# Designing a nanobody against a bacterial MoaD/ThiS family protein

The target is a bacterial MoaD/ThiS family protein.

Target sequence: MLCATSACRQLVSDRILRTAAPISRTRRLFSKRASSASNFFPSITFHLPTALRRYSGGLADLPVSAATVRAALLELGKSQPALYRNLCDETGALRRHLNVFVNSDHMRDRSGLDTPLSDGDVLTILAAVSGG

Starting nanobody, numbered sequentially along the chain: QVQLQESGGGLVQPGGSLRLSCAASGDLSSLNTVGWYRQAPGHQRELVAVKSSSGGTAYTESVKGRFTISRDNARKMVYLQMNSLKPEDTAVYYCNAIKRYYSGGTVRYYHYWGQGTQVTVSS

The predicted pose of the binder on its target:
Amino acid sequence: MLCATSACRQLVSDRILRTAAPISRTRRLFSKRASSASNFFPSITFHLPTALRRYSGGLADLPVSAATVRAALLELGKSQPALYRNLCDETGALRRHLNVFVNSDHMRDRSGLDTPLSDGDVLTILAAVSGG
Amino acid sequence: QVQLQESGGGLVQPGGSLRLSCAASGDLSSLNTVGWYRQAPGHQRELVAVKSSSGGTAYTESVKGRFTISRDNARKMVYLQMNSLKPEDTAVYYCNAIKRYYSGGTVRYYHYWGQGTQVTVSS
């Protein structure tokens, strides 16, 4: 049995099979919060490549509140529409030359746009040179 | 540790102005970014304005030209000047500050939040 007492705090960032804390703990927490009026999403930060900072007022780091990468991009689109148009096409798909990392993990190595986020996470946007 | 305390909220008529203040305890100069968020009933908390320690600013589209964020490091204060207020600006406004740190070989951000101050724009 992997480290059950610490599994909850490593659920999001752990790429080895440190599977979730007992499901009843997680289900109990989710159930209680889902019926509550308190609804703060995680506070995360986009780290932007230099070429895009003209769309963020010169900021390298732009905070948003969101629970997933997809939600973070949509929140960014509400506050900074020009930046969003440079990140995503009209279908909401990330532009092909861009990579998104959640901390040190490429989002493709997790759940892609549905990758869950935690407080303090950093979404790093990097341009890639096409390999193909 | 940084603690944030807002003040300056209240009731104001459309077209009016308010200045929100946020007093920081601790070293404001160590903070990478300061900002203001707001949450209206039935909505998620949204970014309003953000200012980096290097002077860059960003505003959500609906407040550009009407709201101005500023900081006074000597007084450990962050301000939001709100002009030409509209009913849709009605919300609880939260002061926010961000400190960069390293964890697991990567950069992370710790967020500090105030308790919120109510702004109501109504005739």

All structures and binding changes here are computed predictions, not experimental observations.

## 1. H111Y

The binder's H111, in CDR3, packs against S43 on a target strand. When it comes to H111Y, predicted binding gets much worse. The mutant has no reliable pose, so its contacts are unknown. The larger ring may lack room among its present neighbours.

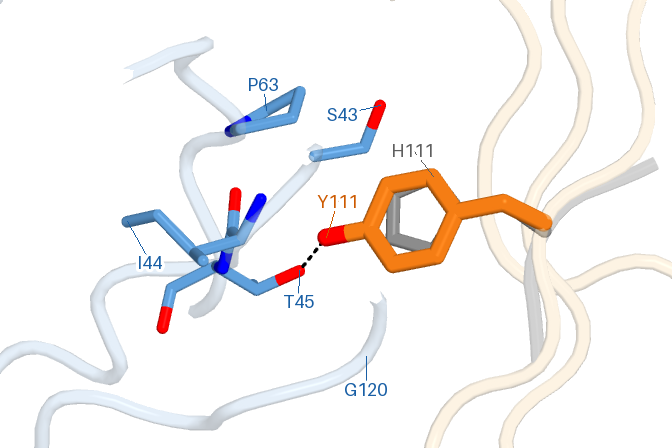
H111Y near target S43, T45 and P63, with the old side chain gray, the new one orange and target residues blue. Throughout, dashed lines are the polar contacts of just the one model drawn; the text follows the consensus of the predictions, so the two can differ.

## 2. V50F and R108Y

The binder's V50, in CDR2, rests on target L59 and P63, while R108, in CDR3, grazes target N103, G120, D121 and V122. This mutant is predicted to bind far more loosely than the starting design. It cannot be placed with confidence. Added bulk or lost charge could be responsible, and the two swaps cannot be separated.

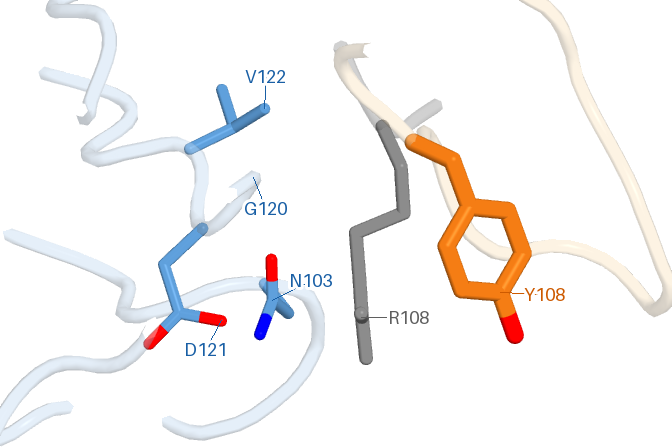
R108Y laid onto the earlier pose, near target N103, G120, D121 and V122.

## 3. R108L

Here only the binder's R108 changes, from its position at the edge of the target's D121 loop. The predicted effect of R108L on binding is negative. No dependable pose emerges. Leucine removes a positive charge near an aspartate, which may matter even where direct contact is light.

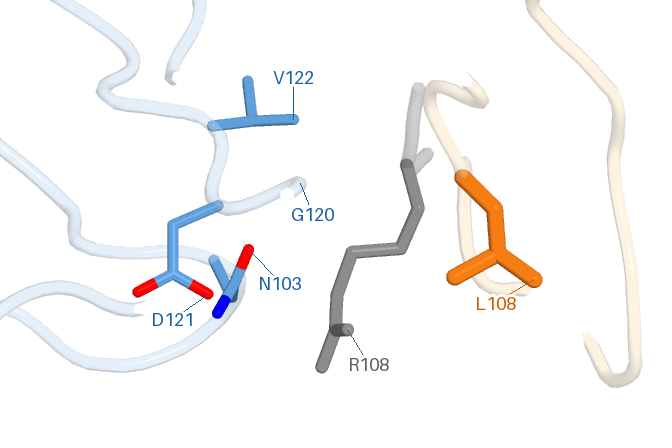
R108L near target N103, G120, D121 and V122.

## 4. S52T

The binder's S52, in CDR2, packs against L59 in a target loop. With S52T, predicted binding gets worse, and the pose is uncertain. Threonine keeps the hydroxyl but adds a methyl group close to the backbone, so this spot may have little spare room.

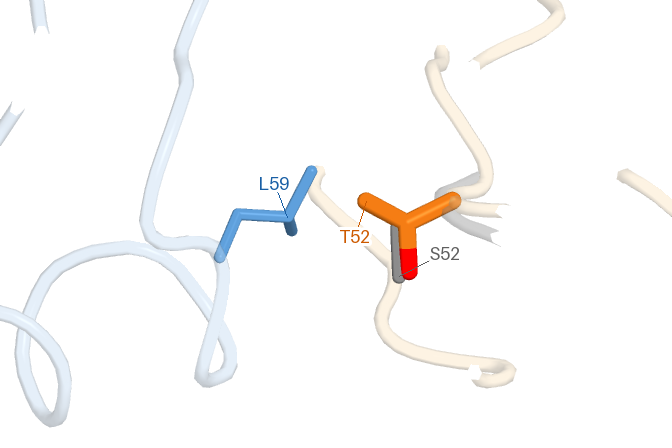
S52T laid onto the earlier pose, beside target L59.

## 5. T57L

The binder's T57, also in CDR2, only brushes the target loop at S56, G57 and L59. The T57L mutant is predicted to bind more tightly than the starting design and becomes the best design so far.

L57 forms a backbone-to-backbone hydrogen bond with target G57. The side chain takes no part in that bond, so the contacts do not fully explain the gain. Leucine may influence how CDR2 settles against the loop.

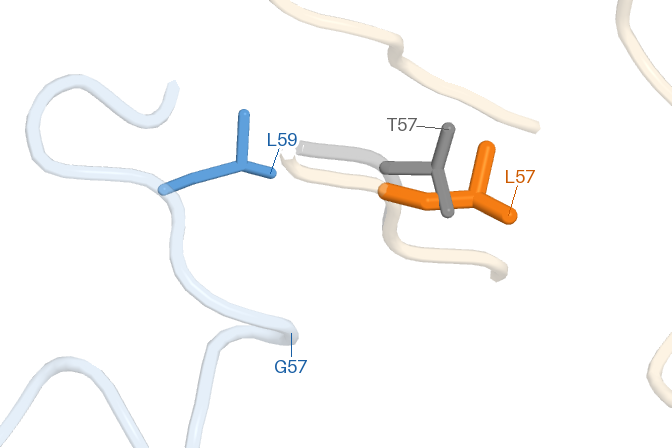
T57L beside target G57 and L59.

## 6. I98G and H111Y

Both swaps are in CDR3. In the best design so far, I98 grazes target T45, while H111 packs on target S43 and hydrogen-bonds to T45. The predicted effect of the pair on binding is strongly positive, and both are carried forward with T57L.

G98 makes no lasting target contact. Y111 keeps the histidine's interactions and also reaches target P63. The binder's Q44 gains a hydrogen bond to the backbone of target F41, and its Y109 gains a backbone bond with target G120. The binder's R45 loses a hydrogen bond to target S43, and Y109 leaves target V122.

H111Y alone fared badly in mutant 1, so removing the isoleucine plausibly makes room for the tyrosine. However, T57L is also present now, and I98G is not tested alone.

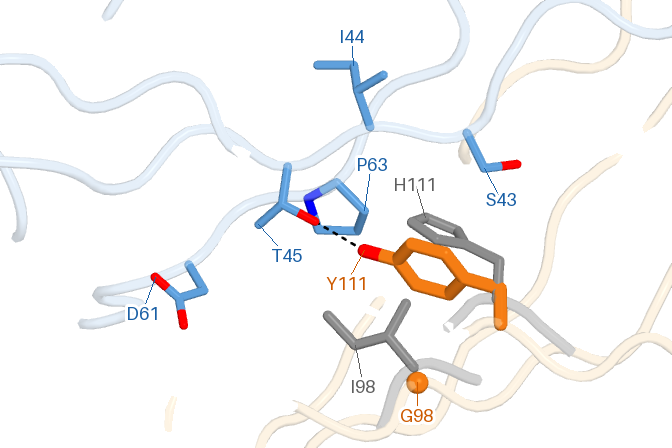
H111Y and I98G near target S43, I44, T45, D61 and P63.

## 7. V50F and S52L

In CDR2, V50 now packs on target P63, and S52 lightly touches target L59. When it comes to V50F with S52L, predicted binding gets much worse.

F50 covers target L59, L62 and P63, and L52 packs on L59, but the pose shifts. Although the binder's Y109 regains target V122, its Q44 and L57 lose their hydrogen bonds and its R45 leaves target F40. The extra bulk seems to push the binder out of position.

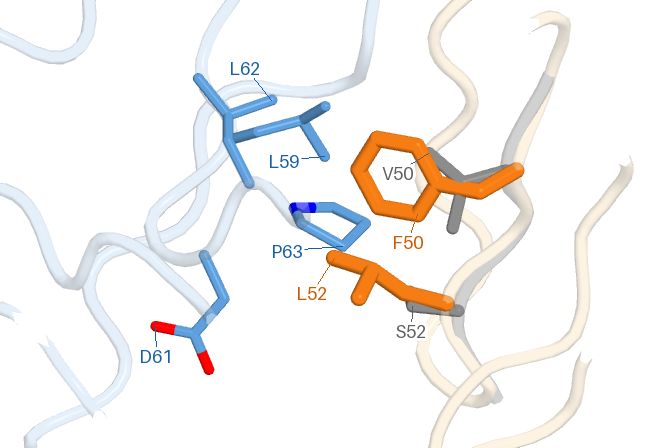
V50F and S52L near target L59, L62 and P63, with the old binder laid onto the new pose.

## 8. L57T and Y109A

The binder's L57 bonds through its backbone to target G57. Y109, in CDR3, packs on target T45 and D61, hydrogen-bonds to D61, and has a backbone bond with target G120. This mutant is expected to be a far looser binder than the best design so far.

T57 and A109 keep the backbone bonds, so the bond to G57 does not require leucine. The ring's contacts vanish, as do the hydrogen bonds from binder Q44 to target F41 and binder R108 to target G120. The binder's Y37 picks up target P63. Losing the tyrosine probably hurts, but undoing T57L may contribute too.

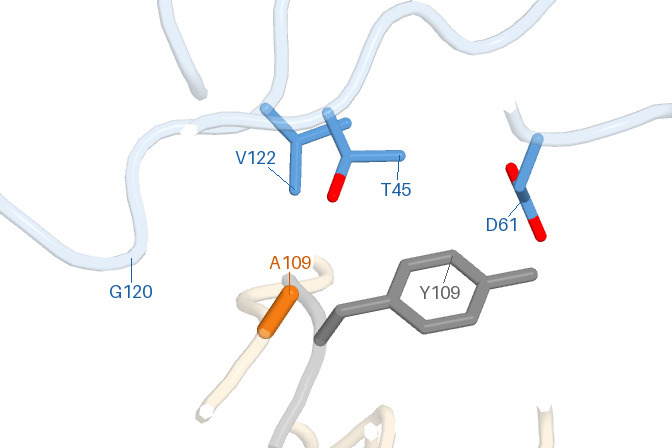
Y109A near target T45, D61, G120 and V122.

## 9. R100V and Y111N

In CDR3, R100 forms a salt bridge with target D61, while Y111 packs on target S43 and P63 and hydrogen-bonds to T45. The predicted effect of these swaps on binding is strongly negative.

V100 only grazes D61, and N111 hardly reaches target S43 and G120. The pose shifts, with new packing on target F40, I44 and V122, while binder residues 59 to 61 lose their hold on target S79 and Q80. Both replacements are probably too short for their old roles, and valine has no charge to offer D61.

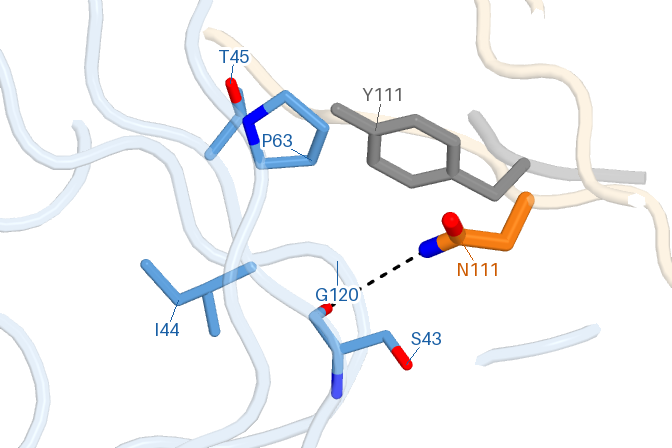
Y111N near target S43, I44, T45, P63 and G120.

## 10. Y111E

This swap changes only the binder's Y111, which spans target S43, T45 and P63. With Y111E, predicted binding gets much worse, and no trustworthy pose is found. Glutamate lacks the ring's broad packing surface and brings a negative charge to a face that already carries target D61. Either could explain the loss.

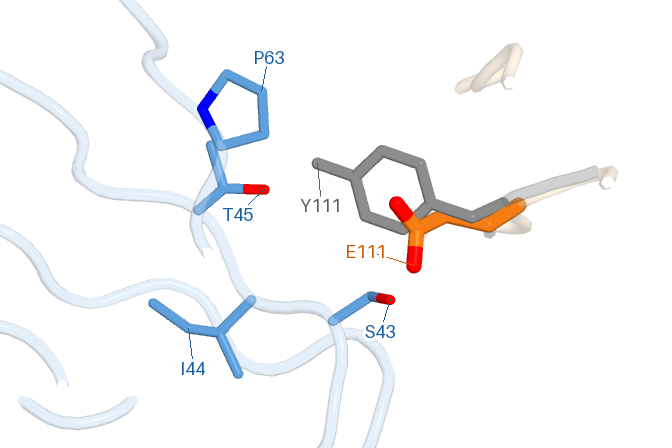
Y111E laid onto the earlier pose, near target S43, I44, T45 and P63.

## 11. R108T

The binder's R108 now hydrogen-bonds to the backbone of target D119 and G120 and forms a salt bridge with D121. R108T is predicted to bind far more loosely than the best design so far.

T108 only skims target N103, G120 and V122. The pose shifts, and the binder's T106 comes off N103. This acidic loop seems to need arginine's reach and charge, in keeping with mutant 3.

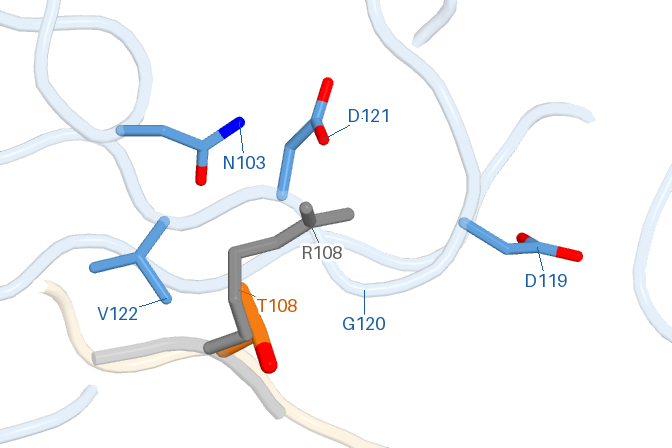
R108T near target N103, D119, G120, D121 and V122.

## 12. A58P

The binder's A58, in CDR2, lightly touches target S56, L59, L62 and Q80. The predicted effect of A58P on binding is strongly negative.

P58 packs on target L59 and L62, and the binder's G56 takes over the backbone bond to target G57 from L57. The binder's Q39 leaves target F40, and its Q44 loses the hydrogen bond to target F41. Proline restricts the backbone and may reshape CDR2 at a cost that outweighs the added packing.

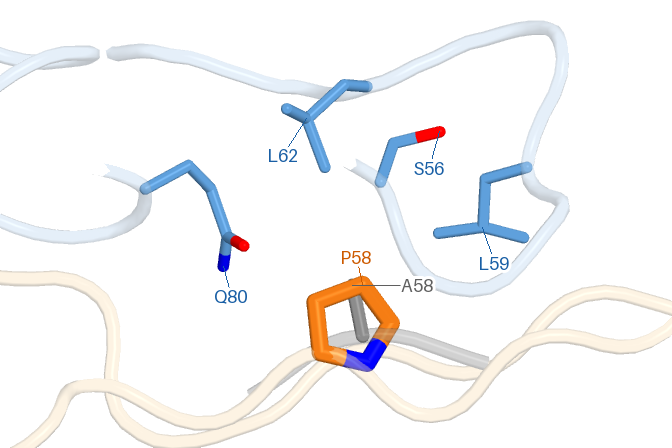
A58P near target S56, L59, L62 and Q80.

## 13. Y109S

This swap changes only the binder's Y109, whose ring lies on target T45 and D61 and whose backbone bonds to target G120. When it comes to Y109S, predicted binding gets much worse.

S109 keeps just the backbone bond. The pose shifts and the binder's Q44 loses its hydrogen bond to target F41, while its R100 gains one to target H47 and its Y110 packs on G120. Serine apparently cannot supply the ring's surface or carry a hydroxyl far enough to reach D61.

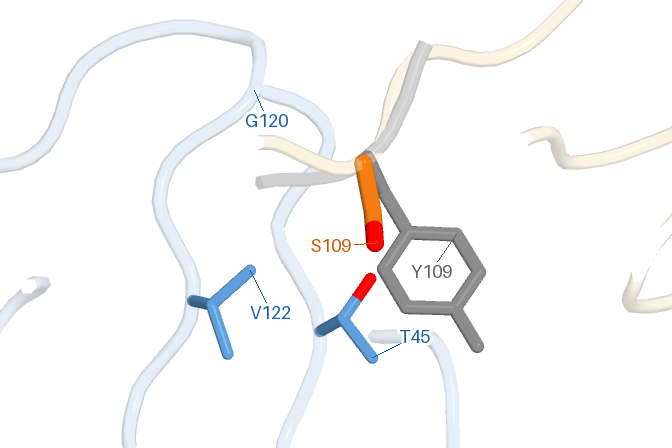
Y109S near target T45, G120 and V122, with the old binder laid onto the new pose.

## 14. R100L and Y109L

Both binder residues engage target D61, R100 by a salt bridge and Y109 by packing and a hydrogen bond. Y109 also contacts target T45 and G120. The mutant is expected to bind far more weakly than the best design so far. Its pose is unreliable. Leucine side chains offer an aspartate neither charge nor hydrogen bonds, though each swap's share of the loss is unknown.

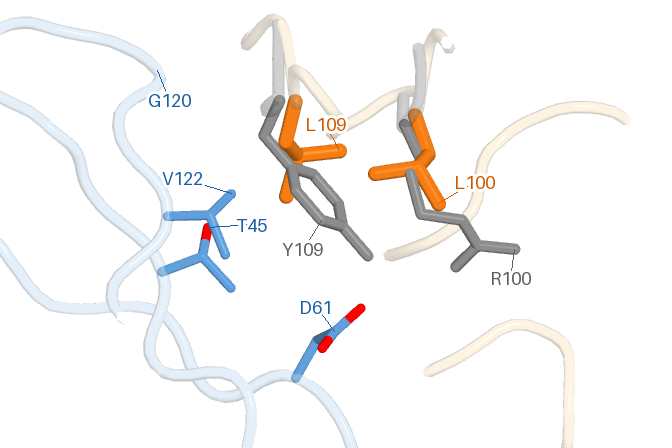
Y109L and R100L laid onto the earlier pose, near target T45, D61, G120 and V122.

## 15. T106S and R108G

In CDR3, T106 packs on target N103, and R108 holds the target loop from D119 to D121. The predicted effect of the pair on binding is negative.

S106 has no stable target contact, and G108 merely brushes target G120 and V122. Losing the arginine is a likely cause, given mutant 11. The contacts do not explain why this drop is milder.

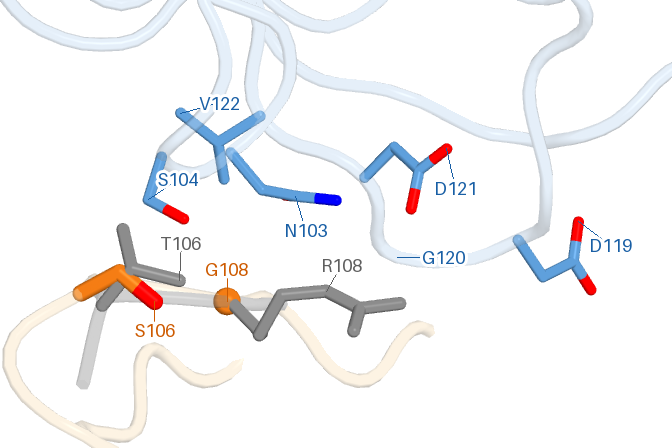
R108G and T106S near target N103, D119, G120, D121 and V122.

## 16. S52L and G56W

In CDR2, S52 lightly touches target L59, and G56 skirts target G57, G58 and L59. With S52L and G56W, predicted binding gets much worse, and the binder cannot be placed reliably. Crowding would fit the earlier swaps at position 52, but replacing a flexible glycine with tryptophan could also strain the loop.

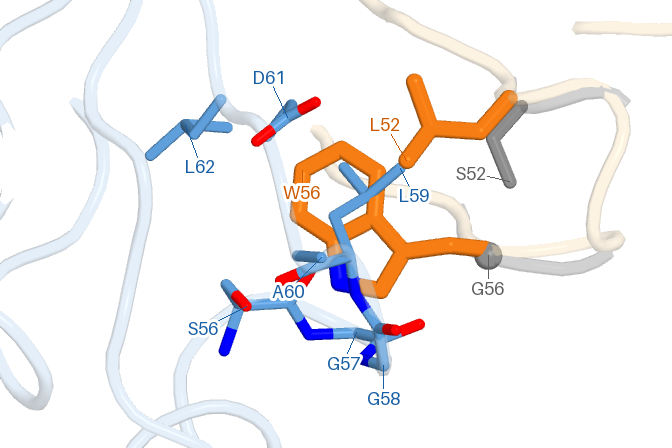
G56W and S52L laid onto the earlier pose, along target residues S56 to L62.

## 17. A58K and R100N

The binder's A58 sits lightly against target S56, L59, L62 and Q80, and its R100 pairs with target D61. This mutant is predicted to be far looser than the best design so far, and it has no convincing pose. Lysine may fit poorly beside the leucines, and asparagine cannot form the salt bridge. Neither swap is tested alone.

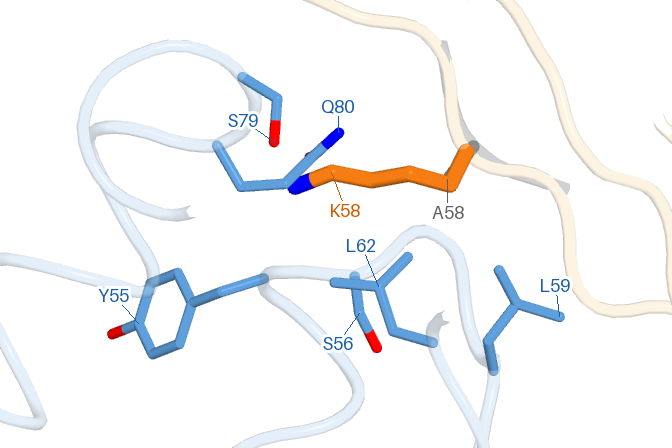
A58K laid onto the earlier pose, near target Y55, S56, L59, L62, S79 and Q80.

## The best design and what the target favors

The overall best is mutant 6, carrying T57L, I98G and H111Y. It is predicted to bind far better than the starting design, with a confidently modelled interface.

Final sequence: QVQLQESGGGLVQPGGSLRLSCAASGDLSSLNTVGWYRQAPGHQRELVAVKSSSGGLAYTESVKGRFTISRDNARKMVYLQMNSLKPEDTAVYYCNAGKRYYSGGTVRYYYYWGQGTQVTVSS

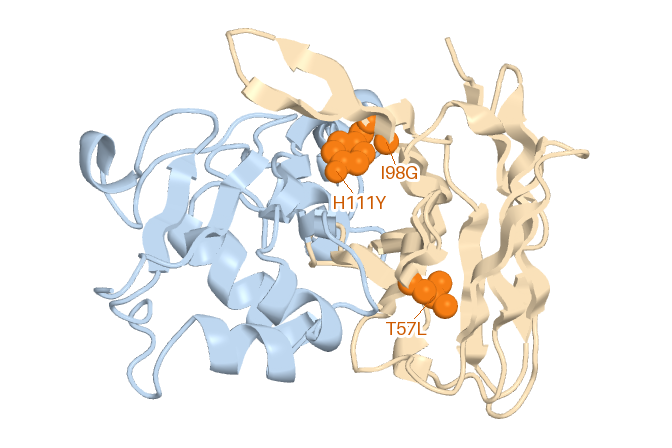
The final complex, with the target pale blue, the binder pale orange and the side chains that differ from the start as orange spheres.

The predictions favor a CDR3 that combines aromatic rings with positive charges. The binder's Y109 and Y111 pack and hydrogen-bond across the target strands bearing S43, T45, D61 and P63, with Y111 favored only in the presence of G98 and L57. R108 holds the target's D121 loop, and R100 pairs with target D61, although R100 is only ever changed alongside another residue.

In CDR2, they favor leucine at 57 and compact residues at 50, 52, 56 and 58, so that the backbone can lie against target G57. Outside the tested positions, the binder's Q39, Q44, R45 and Y94 pack around target F40 and F41, and its Y59, T60 and E61 hold target S79 to P81. The binder's E46 lies near the like-charged target E75, a possible repulsion that remains untested.

The predictions argue against shrinking either tyrosine, placing an acid at 111, removing the arginines' charge, or putting proline at 58. They also disfavor filling CDR2 with bulk, since the local packing gained there comes with lost contacts elsewhere.